Designing a minibinder against Protein S100-A13

The target is Protein S100-A13, with this sequence: MAAEPLTELEAAIETVVTTFFTFAGREGRKGSLSVNEFKELVTQQLPHLLKDVGSLDEKMKSLDVNQDSELKFSEYWRLIGELAKEIRKEKALEIRKK

The starting minibinder, which serves as the first template, is: SNLSEEEKAEIKEDIEVLEEMLEGTKEFVEELDEKIAEAEKNGEDEDVVDVYKLLKLLAKGAIQYLRMMIAMLRAMLAS

Here is the predicted structure of the unmutated complex.
């Protein structure tokens, strides 16, 4: 049976999960993002939302709770949360300017 | 259609990684529940609470998606 297509929200959820899974398996330990994998993920997949970040090394340190120089999926969710806050803030400003 | 021993080992490793991701997402949902409860108790801005609730919705969706991925991989091993 062919599966029914994912809704836009379902596809977004799939993208969040699979993006981490894809990048976190390239080097070192599967299941966490190394410094290099984090930088690749940001530059390839989030170039517009994180374009003004001055130092990706410092950004990673802010997300890395146990300071082991790797990001687990729970810490990746923290990044998603920060981006959601920025998107909502930008949307609110756009509405007020109209 | 038949899986080699190497392919089975890779699938088992992927299941372990996905299970770890599932547990991490559940932990994040618990953290969000605490943050929402605290924010509502302290009367924080509705915009902050709304972001937490949106993240909880997305994280719960990811839990279901991860369960589906794990189930599909387990079915491949059982065939």
């Amino acid at each position: 049976m062919a599966a029914e297509p994912l809704t836009e929200l379902e596809a977004a959820i799939e993208t969040v999960v699979t993006t981490f899974f894809t990048f976190a398996g390239r080097e070192g330990r599967k299941g966490s993002l190394s410094v290099n994998e984090f930088k690749e993920l940001v530059t390839q997949q989030l170039p517009h939302l994180l374009k003004d970040v001055g130092s990706l090394d410092e950004k990673m340190k802010s997300l890395d709770v146990n300071q082991d120089s790797e990001l687990k999926f729970s810490e990746y969710w923290r990044l998603i949360g920060e981006l959601a806050k920025e998107i909502r803030k930008e949307k609110a400003l756009e509405i007020r300017k109209k | 259609s038949n899986l080699s021993e190497e392919e089975k080992a890779e699938i088992k490793e992927d299941i372990e990684v996905l299970e770890e991701m599932l547990e991490g997402t559940k932990e994040f949902v618990e953290e969000l529940d605490e943050k929402i409860a605290e924010a509502e108790k302290n009367g924080e801005d509705e915009d902050v609470v709304d972001v937490y609730k949106l993240l909880k919705l997305l994280a719960k969706g990811a839990i279901q998606y991860l369960r589906m991925m794990i189930a599909m991989l387990r079915a491949m091993l059982a065939s």

Every structure and every outcome below comes from a computer model; these are plausible predictions, and none has been checked by measurement.

1. Problem: Evaluate p.Leu58Asp together with p.Ala59Arg, neighbours on the binder's helix 2: better binder, worse binder, or equivalent?
Solution: Worse binder, by a large predicted margin. In the template, Leu58 and Ala59 both rest against the target's Trp77. With the changes, the model no longer settles on a trustworthy placement, so no new contacts can be read. A likely reason is that two charged side chains are a poor match for a greasy, aromatic surface. The pair came together, so the blame can't be divided. The template stays as it was.

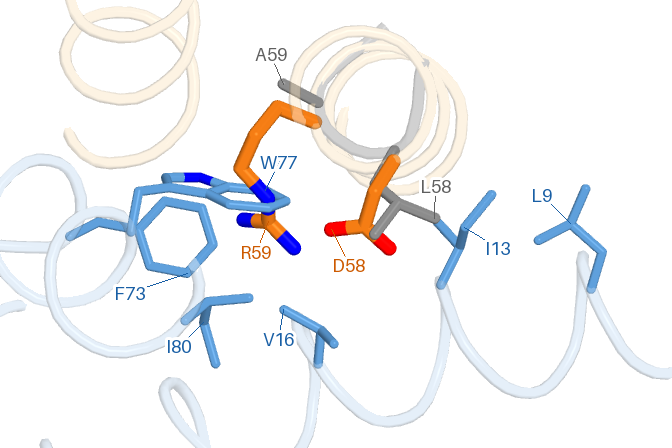
Binder changes p.Leu58Asp and p.Ala59Arg (orange) over the original side chains (gray), laid onto the template's pose, with target residues including Leu9, Ile13 and Trp77 in blue. Dashes in these pictures mark polar contacts in a single prediction; only those that persist from model to model count as bonds in the text.

2. Problem: Is the set p.Glu13Asp, p.Val51Tyr and p.Leu55Tyr likely to strengthen binding? The first sits on helix 1 of the binder, the other two on helix 2.
Solution: No, it probably weakens it. In the template, Glu13 lies along target Lys30, Val51 sits against target Lys85 and Arg88, and Leu55 covers target Ile80 and Gly81. The changed design has no reliable predicted pose, so the fate of those contacts is unknown. Two bulky tyrosines may be too large for places held by medium-sized aliphatic side chains, though the shortened acid could also contribute. The template is unchanged.

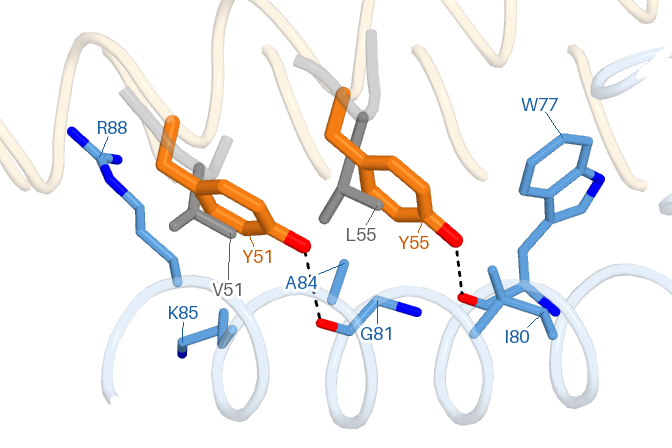
Binder changes p.Val51Tyr and p.Leu55Tyr beside target residues including Ile80, Gly81, Lys85 and Arg88.

3. Problem: Does the binder bind the target better with p.Glu13Phe on helix 1 and p.Leu55Phe on helix 2?
Solution: No, the prediction is much worse. Glu13 starts out against target Lys30, where its negative charge suits the lysine's positive one; phenylalanine has no charge to offer. Leu55 starts out on target Ile80 and Gly81, and its replacement is bulkier. The model can't place this variant with confidence, and the two changes were not separated, so either or both may be responsible. The template carries on without them.

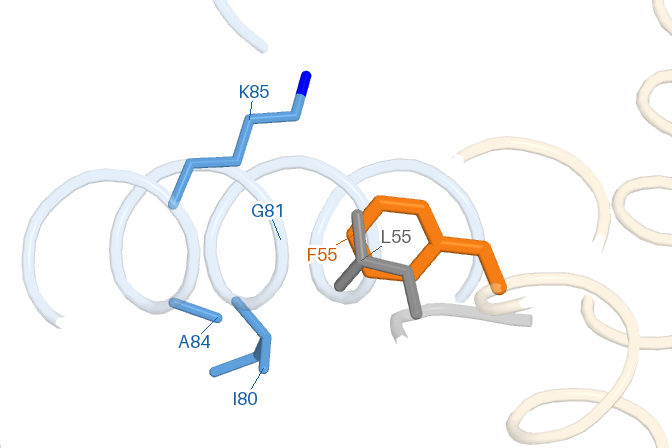
Binder change p.Leu55Phe near target residues Ile80, Gly81, Ala84 and Lys85.

4. Problem: Would you expect p.Glu20Lys, p.Glu31Arg and p.Leu58Gln to loosen this binder's hold on the target? The first two are on helix 1, the third on helix 2.
Solution: Yes, it loosens a great deal in the model. Glu20 forms a salt bridge with target Arg29, and Glu31 forms one with target Arg78. Both acids become bases, so like charges would now face each other, which is the probable problem. Leu58, which rests on target Trp77, becomes polar at the same time, and its share is unknown. No dependable pose emerges, and the template keeps its original residues.

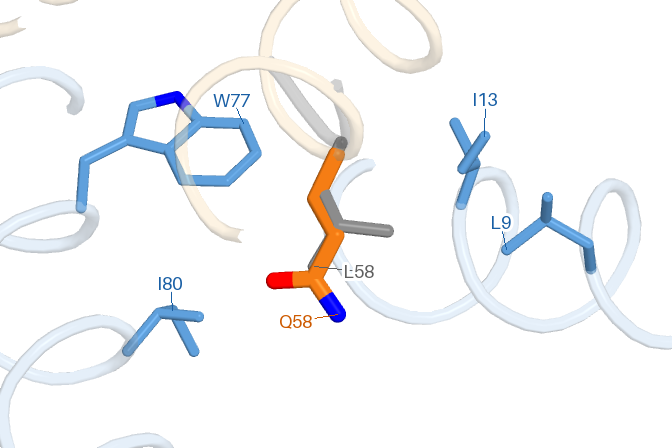
Binder change p.Leu58Gln, laid onto the template's pose, with target residues Leu9, Ile13, Trp77 and Ile80.

5. Problem: Quick q: do p.Leu58Pro, p.Tyr65Trp and p.Met69Phe, all on helix 2, make the binder bind the target better?
Solution: No, it is predicted to bind worse. Leu58 sits on target Trp77. Tyr65 hydrogen-bonds to target Glu14 and also lies against Val17 and Thr18, while Met69 only grazes Val17. The variant's placement is too uncertain to show what replaces them. Proline is a well-known helix breaker, so it is a reasonable suspect, but the two aromatic swaps can't be cleared. None of the three is kept.

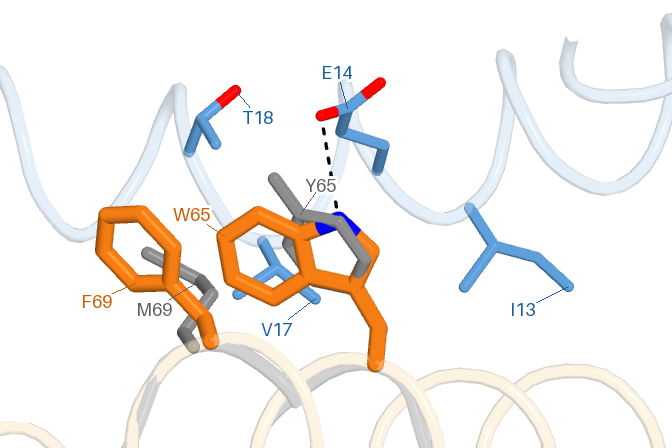
Binder changes p.Tyr65Trp and p.Met69Phe near target residues Ile13, Glu14, Val17 and Thr18.

6. Problem: Tell me whether p.Glu20Asn, p.Phe28Val and p.Asp50Phe affect how the binder binds the target. Positions 20 and 28 are on helix 1, position 50 on helix 2.
Solution: They seem to: predicted binding weakens sharply. Glu20 pairs with target Arg29 and Asp50 with target Arg88, both through salt bridges, while Phe28 stacks up against target Trp77. The new side chains carry no charge at 20 or 50, and valine offers less surface at 28. Lost charge pairing probably matters here, but the model gives no firm pose and the three changes are entangled. The template stands.

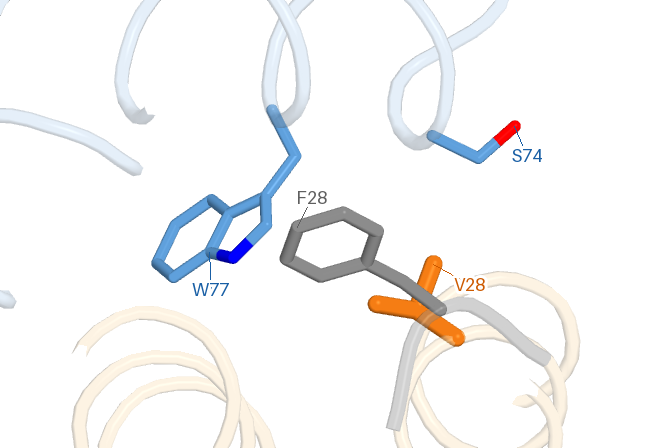
Binder change p.Phe28Val near target residues Ser74 and Trp77.

7. Problem: Evaluate p.Lys12Arg and p.Leu18Phe on helix 1 with p.Val48Asp on helix 2: better binder, worse binder, or equivalent?
Solution: Better binder, the model predicts. Leu18 sits on target Phe21, and Phe18 keeps that contact. Positions 12 and 48 have no steady contact with the target before or after. A wider, aromatic side chain against target Phe21 may help, but the contacts alone don't prove it, and the other two changes could contribute indirectly. All three are carried forward, so the new template has Arg12, Phe18 and Asp48.

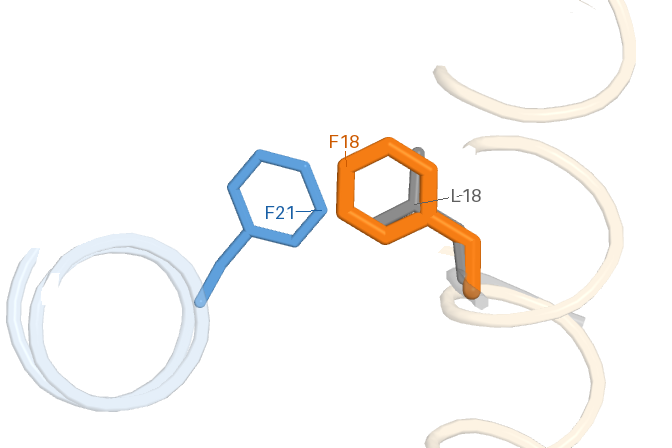
Binder change p.Leu18Phe beside target residue Phe21.

8. Problem: Is p.Glu13Asp with p.Thr25Val, both on helix 1, likely to strengthen binding?
Solution: No, it probably weakens it, and by a lot. In the current template, Glu13 both touches target Lys30 and forms a salt bridge with it; the shorter Asp13 merely brushes that lysine. Thr25 hydrogen-bonds to target Trp77 and rests on it, whereas Val25 shifts to target Phe73. Valine's side chain can't hydrogen-bond, so a lost polar link plus a weakened charge pair is a fair explanation, without saying which costs more. Neither change is kept.

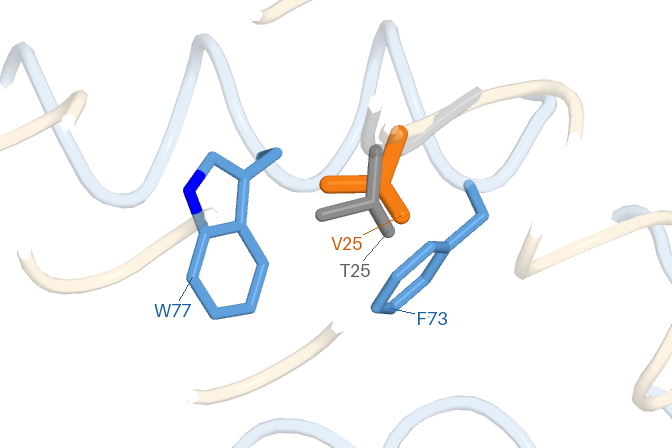
Binder change p.Thr25Val near target residues Phe73 and Trp77.

9. Problem: Does the binder bind the target better with p.Leu57Ile and p.Gly61Thr on helix 2?
Solution: No, worse, according to the model. Position 57 has no steady target contact with either residue. Gly61 just skims target Ile13, and Thr61 presses against it more fully. An added contact therefore comes with a poorer result. One possibility is that the larger side chain crowds a close approach, but the contacts don't settle it. The template keeps Leu57 and Gly61.

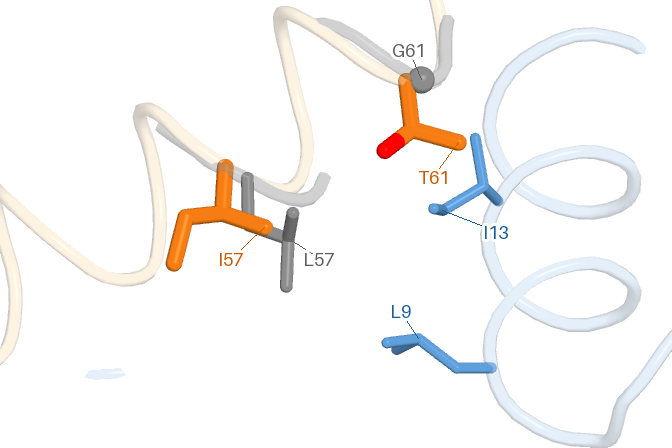
Binder changes p.Leu57Ile and p.Gly61Thr near target residues Leu9 and Ile13.

10. Problem: Would you expect p.Phe28Leu and p.Glu31Asp, both on helix 1, to loosen this binder's hold on the target?
Solution: Yes, it loosens in the prediction. Phe28 covers target Trp77 and Arg78; Leu28 keeps only the tryptophan. Glu31 has a marginal contact with target Arg78, and Asp31 has none that lasts. Elsewhere, binder Thr25 loses its hydrogen bond and packing with Trp77, and Met21 lets go of target Phe21. New contacts from Asp50 to Arg88 and from Leu55 to Trp77 don't make up for this. The smaller, non-aromatic side chain at 28 is a plausible cause, not a proven one. The template remains.

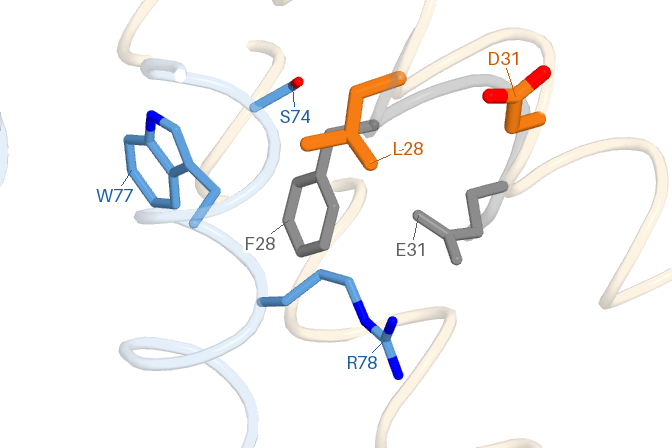
Binder changes p.Phe28Leu and p.Glu31Asp near target residues Ser74, Trp77 and Arg78.

11. Problem: Quick q: do p.Phe18Pro on helix 1 and p.Ala62Ile on helix 2 make the binder bind the target better?
Solution: No, it is predicted to bind far worse. Phe18 lies on target Phe21, and Ala62 sits closely on target Trp77. Proline removes the aromatic ring and tends to disrupt a helix, which is probably damaging; isoleucine also adds bulk where alanine was small. The variant has no well-defined pose, so the two effects can't be told apart. The template keeps Phe18 and Ala62.

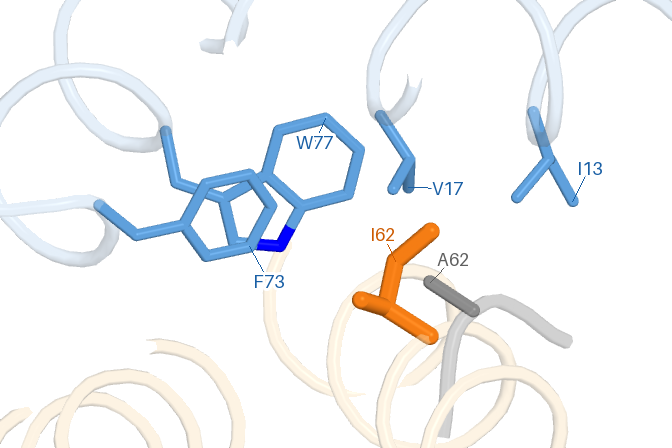
Binder change p.Ala62Ile near target residues Ile13, Val17, Phe73 and Trp77.

12. Problem: Tell me whether p.Met21Leu on helix 1 and p.Ala62Phe on helix 2 affect how the binder binds the target.
Solution: They seem to: binding weakens markedly in the model. Met21 reaches four target residues, Val17, Phe20, Phe21 and Phe73, and Ala62 rests on target Trp77. What the new residues touch is unclear, as the predicted pose isn't reliable. Phenylalanine is much larger than alanine, so crowding at 62 is a likely factor, though the exchange at 21 may matter too. Both changes are dropped.

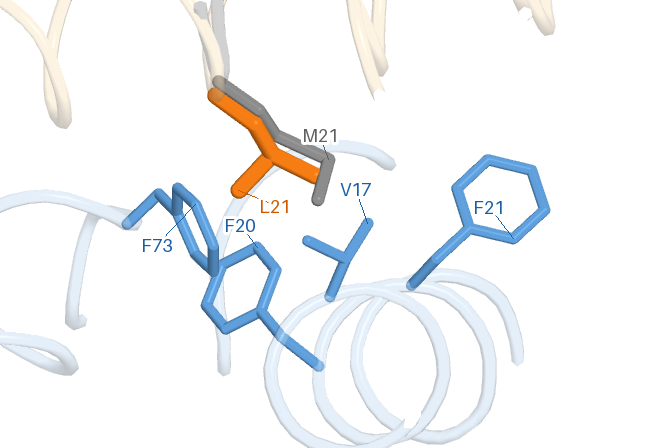
Binder change p.Met21Leu, laid onto the template's pose, with target residues Val17, Phe20, Phe21 and Phe73.

13. Problem: Evaluate p.Leu57Ile on helix 2 with p.Ser79Gln at the binder's C-terminal end: better binder, worse binder, or equivalent?
Solution: Better binder, by prediction. Neither position has a steady contact with the target, before or after. The one visible gain is elsewhere: binder Tyr52 now hydrogen-bonds to target Lys85. How the two changes would bring that about isn't clear from the contacts, and the credit can't be split. Ile57 and Gln79 both join the template.

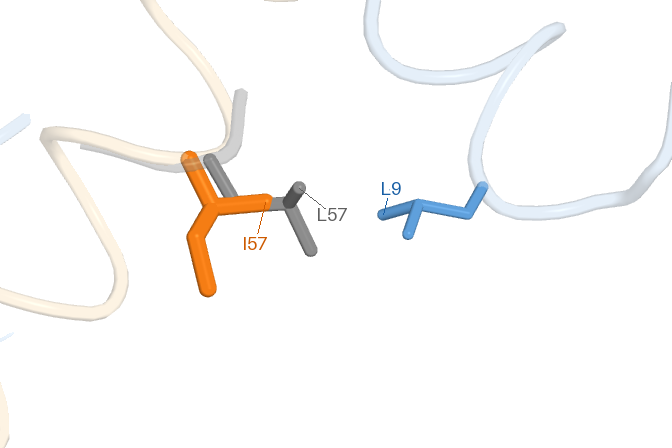
Binder change p.Leu57Ile near target residue Leu9.

14. Problem: Is p.Lys8Arg with p.Lys41Ala, both on helix 1, likely to strengthen binding?
Solution: No, probably neutral. Neither lysine has a steady contact with the target, and neither replacement gains one. Arginine keeps the positive charge at 8, while alanine gives it up at 41, with no predicted consequence overall. That fits positions lying away from the interface. With nothing gained, the template keeps both lysines.

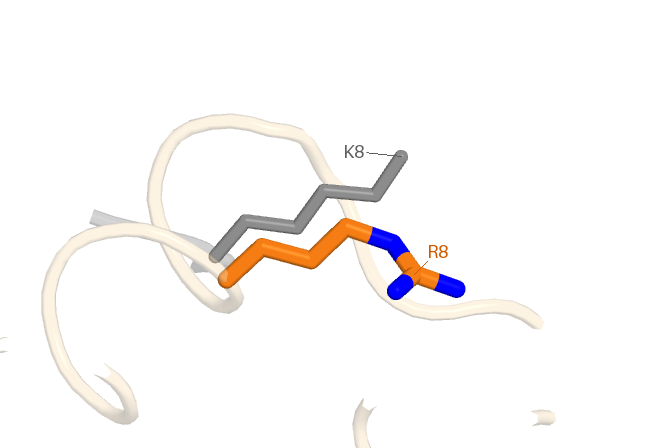
Binder change p.Lys8Arg, with no target residue close enough to be drawn.

15. Problem: Does the binder bind the target better with p.Leu22Ile on helix 1 and p.Leu54Gln on helix 2?
Solution: Yes, better, the model suggests. Position 22 has no steady target contact either way, and Gln54 only skirts target Arg88. Around them, contacts trade places. The salt bridge to target Lys30 passes from Glu13 to Asp14, Leu58 swaps target Leu9 for Ala12, Tyr65 gains Ile13, and Met21 loses Val17. This reshuffling doesn't clearly explain the gain. Ile22 and Gln54 are carried forward in the template.

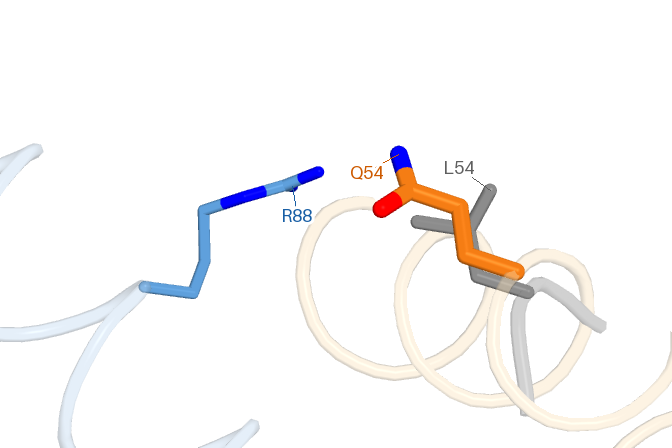
Binder change p.Leu54Gln near target residue Arg88.

16. Problem: Would you expect p.Phe28Arg on helix 1, with p.Asp47Met and p.Val51Ile on helix 2, to loosen this binder's hold on the target?
Solution: Yes, it loosens severely in the model. Arg28 still lies on target Trp77 and Arg78, as Phe28 did, but it brings a positive charge close to Arg78's own. Met47 stays against target Arg88 yet loses Asp47's salt bridge, and Ile51 keeps Lys85 and Arg88 but not Ala84. Leu58 also leaves target Ala12. Charge repulsion at 28 is a likely contributor, though not an isolated one. The template is retained.

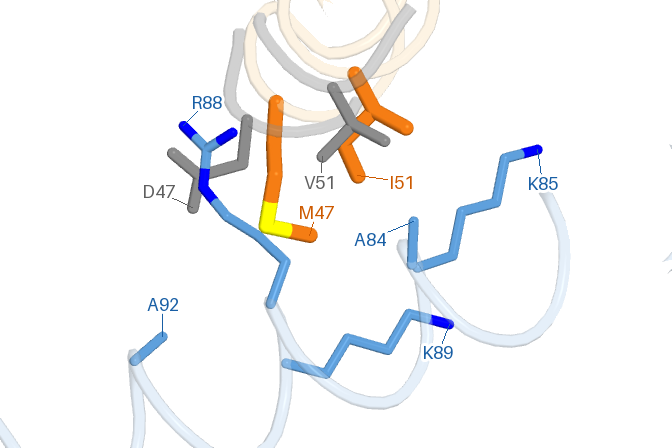
Binder changes p.Asp47Met and p.Val51Ile near target residues including Ala84, Lys85 and Arg88.

17. Problem: Quick q: do p.Asp47Ile and p.Leu66Ile, both on helix 2, make the binder bind the target better?
Solution: No, predicted binding stays about the same. Asp47 has both packing and a salt bridge with target Arg88; Ile47 keeps the packing alone. At 66, isoleucine rests on target Val17 just as leucine did, which is unsurprising for two greasy side chains of equal size. The salt bridge from 47 therefore looks dispensable here, unless the change at 66 hides a small cost. The template keeps Asp47 and Leu66.

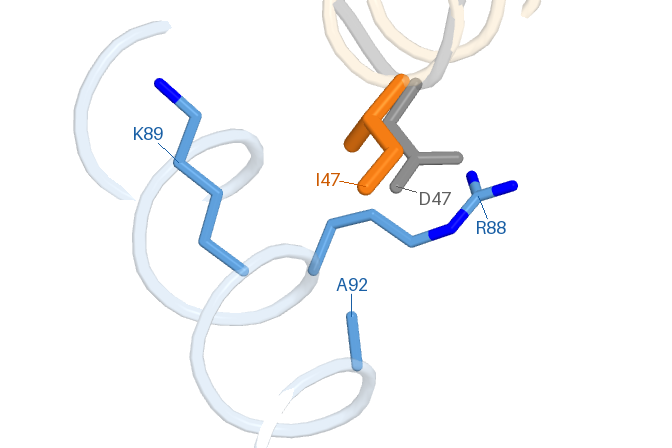
Binder change p.Asp47Ile near target residues Arg88, Lys89 and Ala92.

18. Problem: Tell me whether p.Phe18Val and p.Met21Ile on helix 1, with p.Tyr65Trp on helix 2, affect how the binder binds the target.
Solution: They seem to: binding weakens heavily in the prediction. Phe18 covers target Phe21, Met21 lies among target Phe20, Phe21 and Phe73, and Tyr65 touches target Ile13, Glu14, Val17 and Thr18. The model finds no convincing pose once all three change. Valine is smaller and lacks a ring, so a thinner cover over Phe21 may be part of the trouble; the other two remain suspects. The template is untouched.

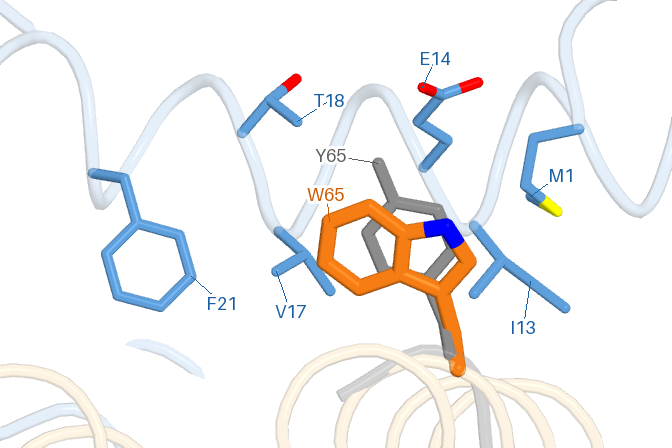
Binder change p.Tyr65Trp near target residues including Ile13, Glu14, Val17 and Thr18.

19. Problem: Evaluate p.Ala59Met and p.Gly61His, both on helix 2: better binder, worse binder, or equivalent?
Solution: Worse binder, with a large predicted drop. Met59 still rests on target Trp77, and His61 packs against target Ile13, which Gly61 only grazed. Meanwhile Asp47 loses its packing on target Arg88, Val51 its contact with Ala84, and Leu58 its contact with Ala12. Two bigger side chains may be pushing the helix out of its best fit, though which one matters more is unknown. Neither enters the template.

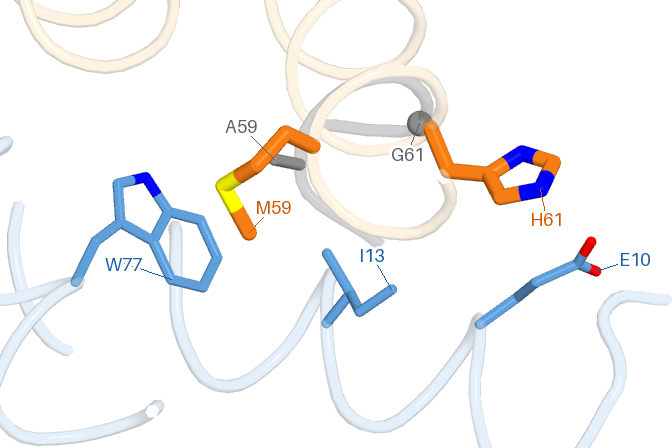
Binder changes p.Ala59Met and p.Gly61His near target residues Glu10, Ile13 and Trp77.

The best design overall is the template from paragraph 15, predicted to bind far better than the starting one. It carries p.Lys12Arg, p.Leu18Phe, p.Leu22Ile, p.Val48Asp, p.Leu54Gln, p.Leu57Ile and p.Ser79Gln: SNLSEEEKAEIREDIEVFEEMIEGTKEFVEELDEKIAEAEKNGEDEDDVDVYKQLKILAKGAIQYLRMMIAMLRAMLAQ

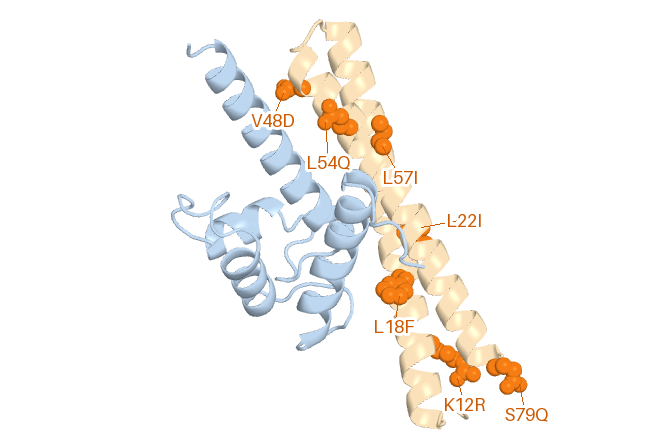
The whole final complex, with the target in pale blue, the binder in pale orange and the side chains that differ from the start as orange spheres.

What does this target want from a binder? The predictions favor a greasy, partly aromatic core ringed by acids. On helix 1, Phe18 and Met21 cover the target's phenylalanines, and Phe28 covers Trp77 and Arg78. Every replacement tried for Met21 or Phe28 was in a losing set, as were proline and valine at 18. Thr25 adds a hydrogen bond to Trp77, and its exchange for valine also came with a loss.

On helix 2, Leu58 should stay greasy: Asp, Gln and Pro all appeared in weaker designs. Ala59, Gly61 and Ala62 seem to need to stay small, since every larger residue tried there came with a loss, even where it added contact. Val51 and Leu55 favor medium aliphatic side chains over large aromatic ones, and Tyr65 looks preferable to tryptophan. Leu66 appears to accept isoleucine.

Around this core, the target shows Arg29, Lys30, Arg78 and Arg88, which suit the binder's Glu13, Asp14, Glu20, Glu31 and Asp50. Avoid putting positive charge there. Asp47 is the acid that seems replaceable, at least by isoleucine. Most of these lessons come from changes made together, so they are leanings, not rules. The gains also came partly from positions with little or no target contact, for reasons the predicted contacts don't reveal.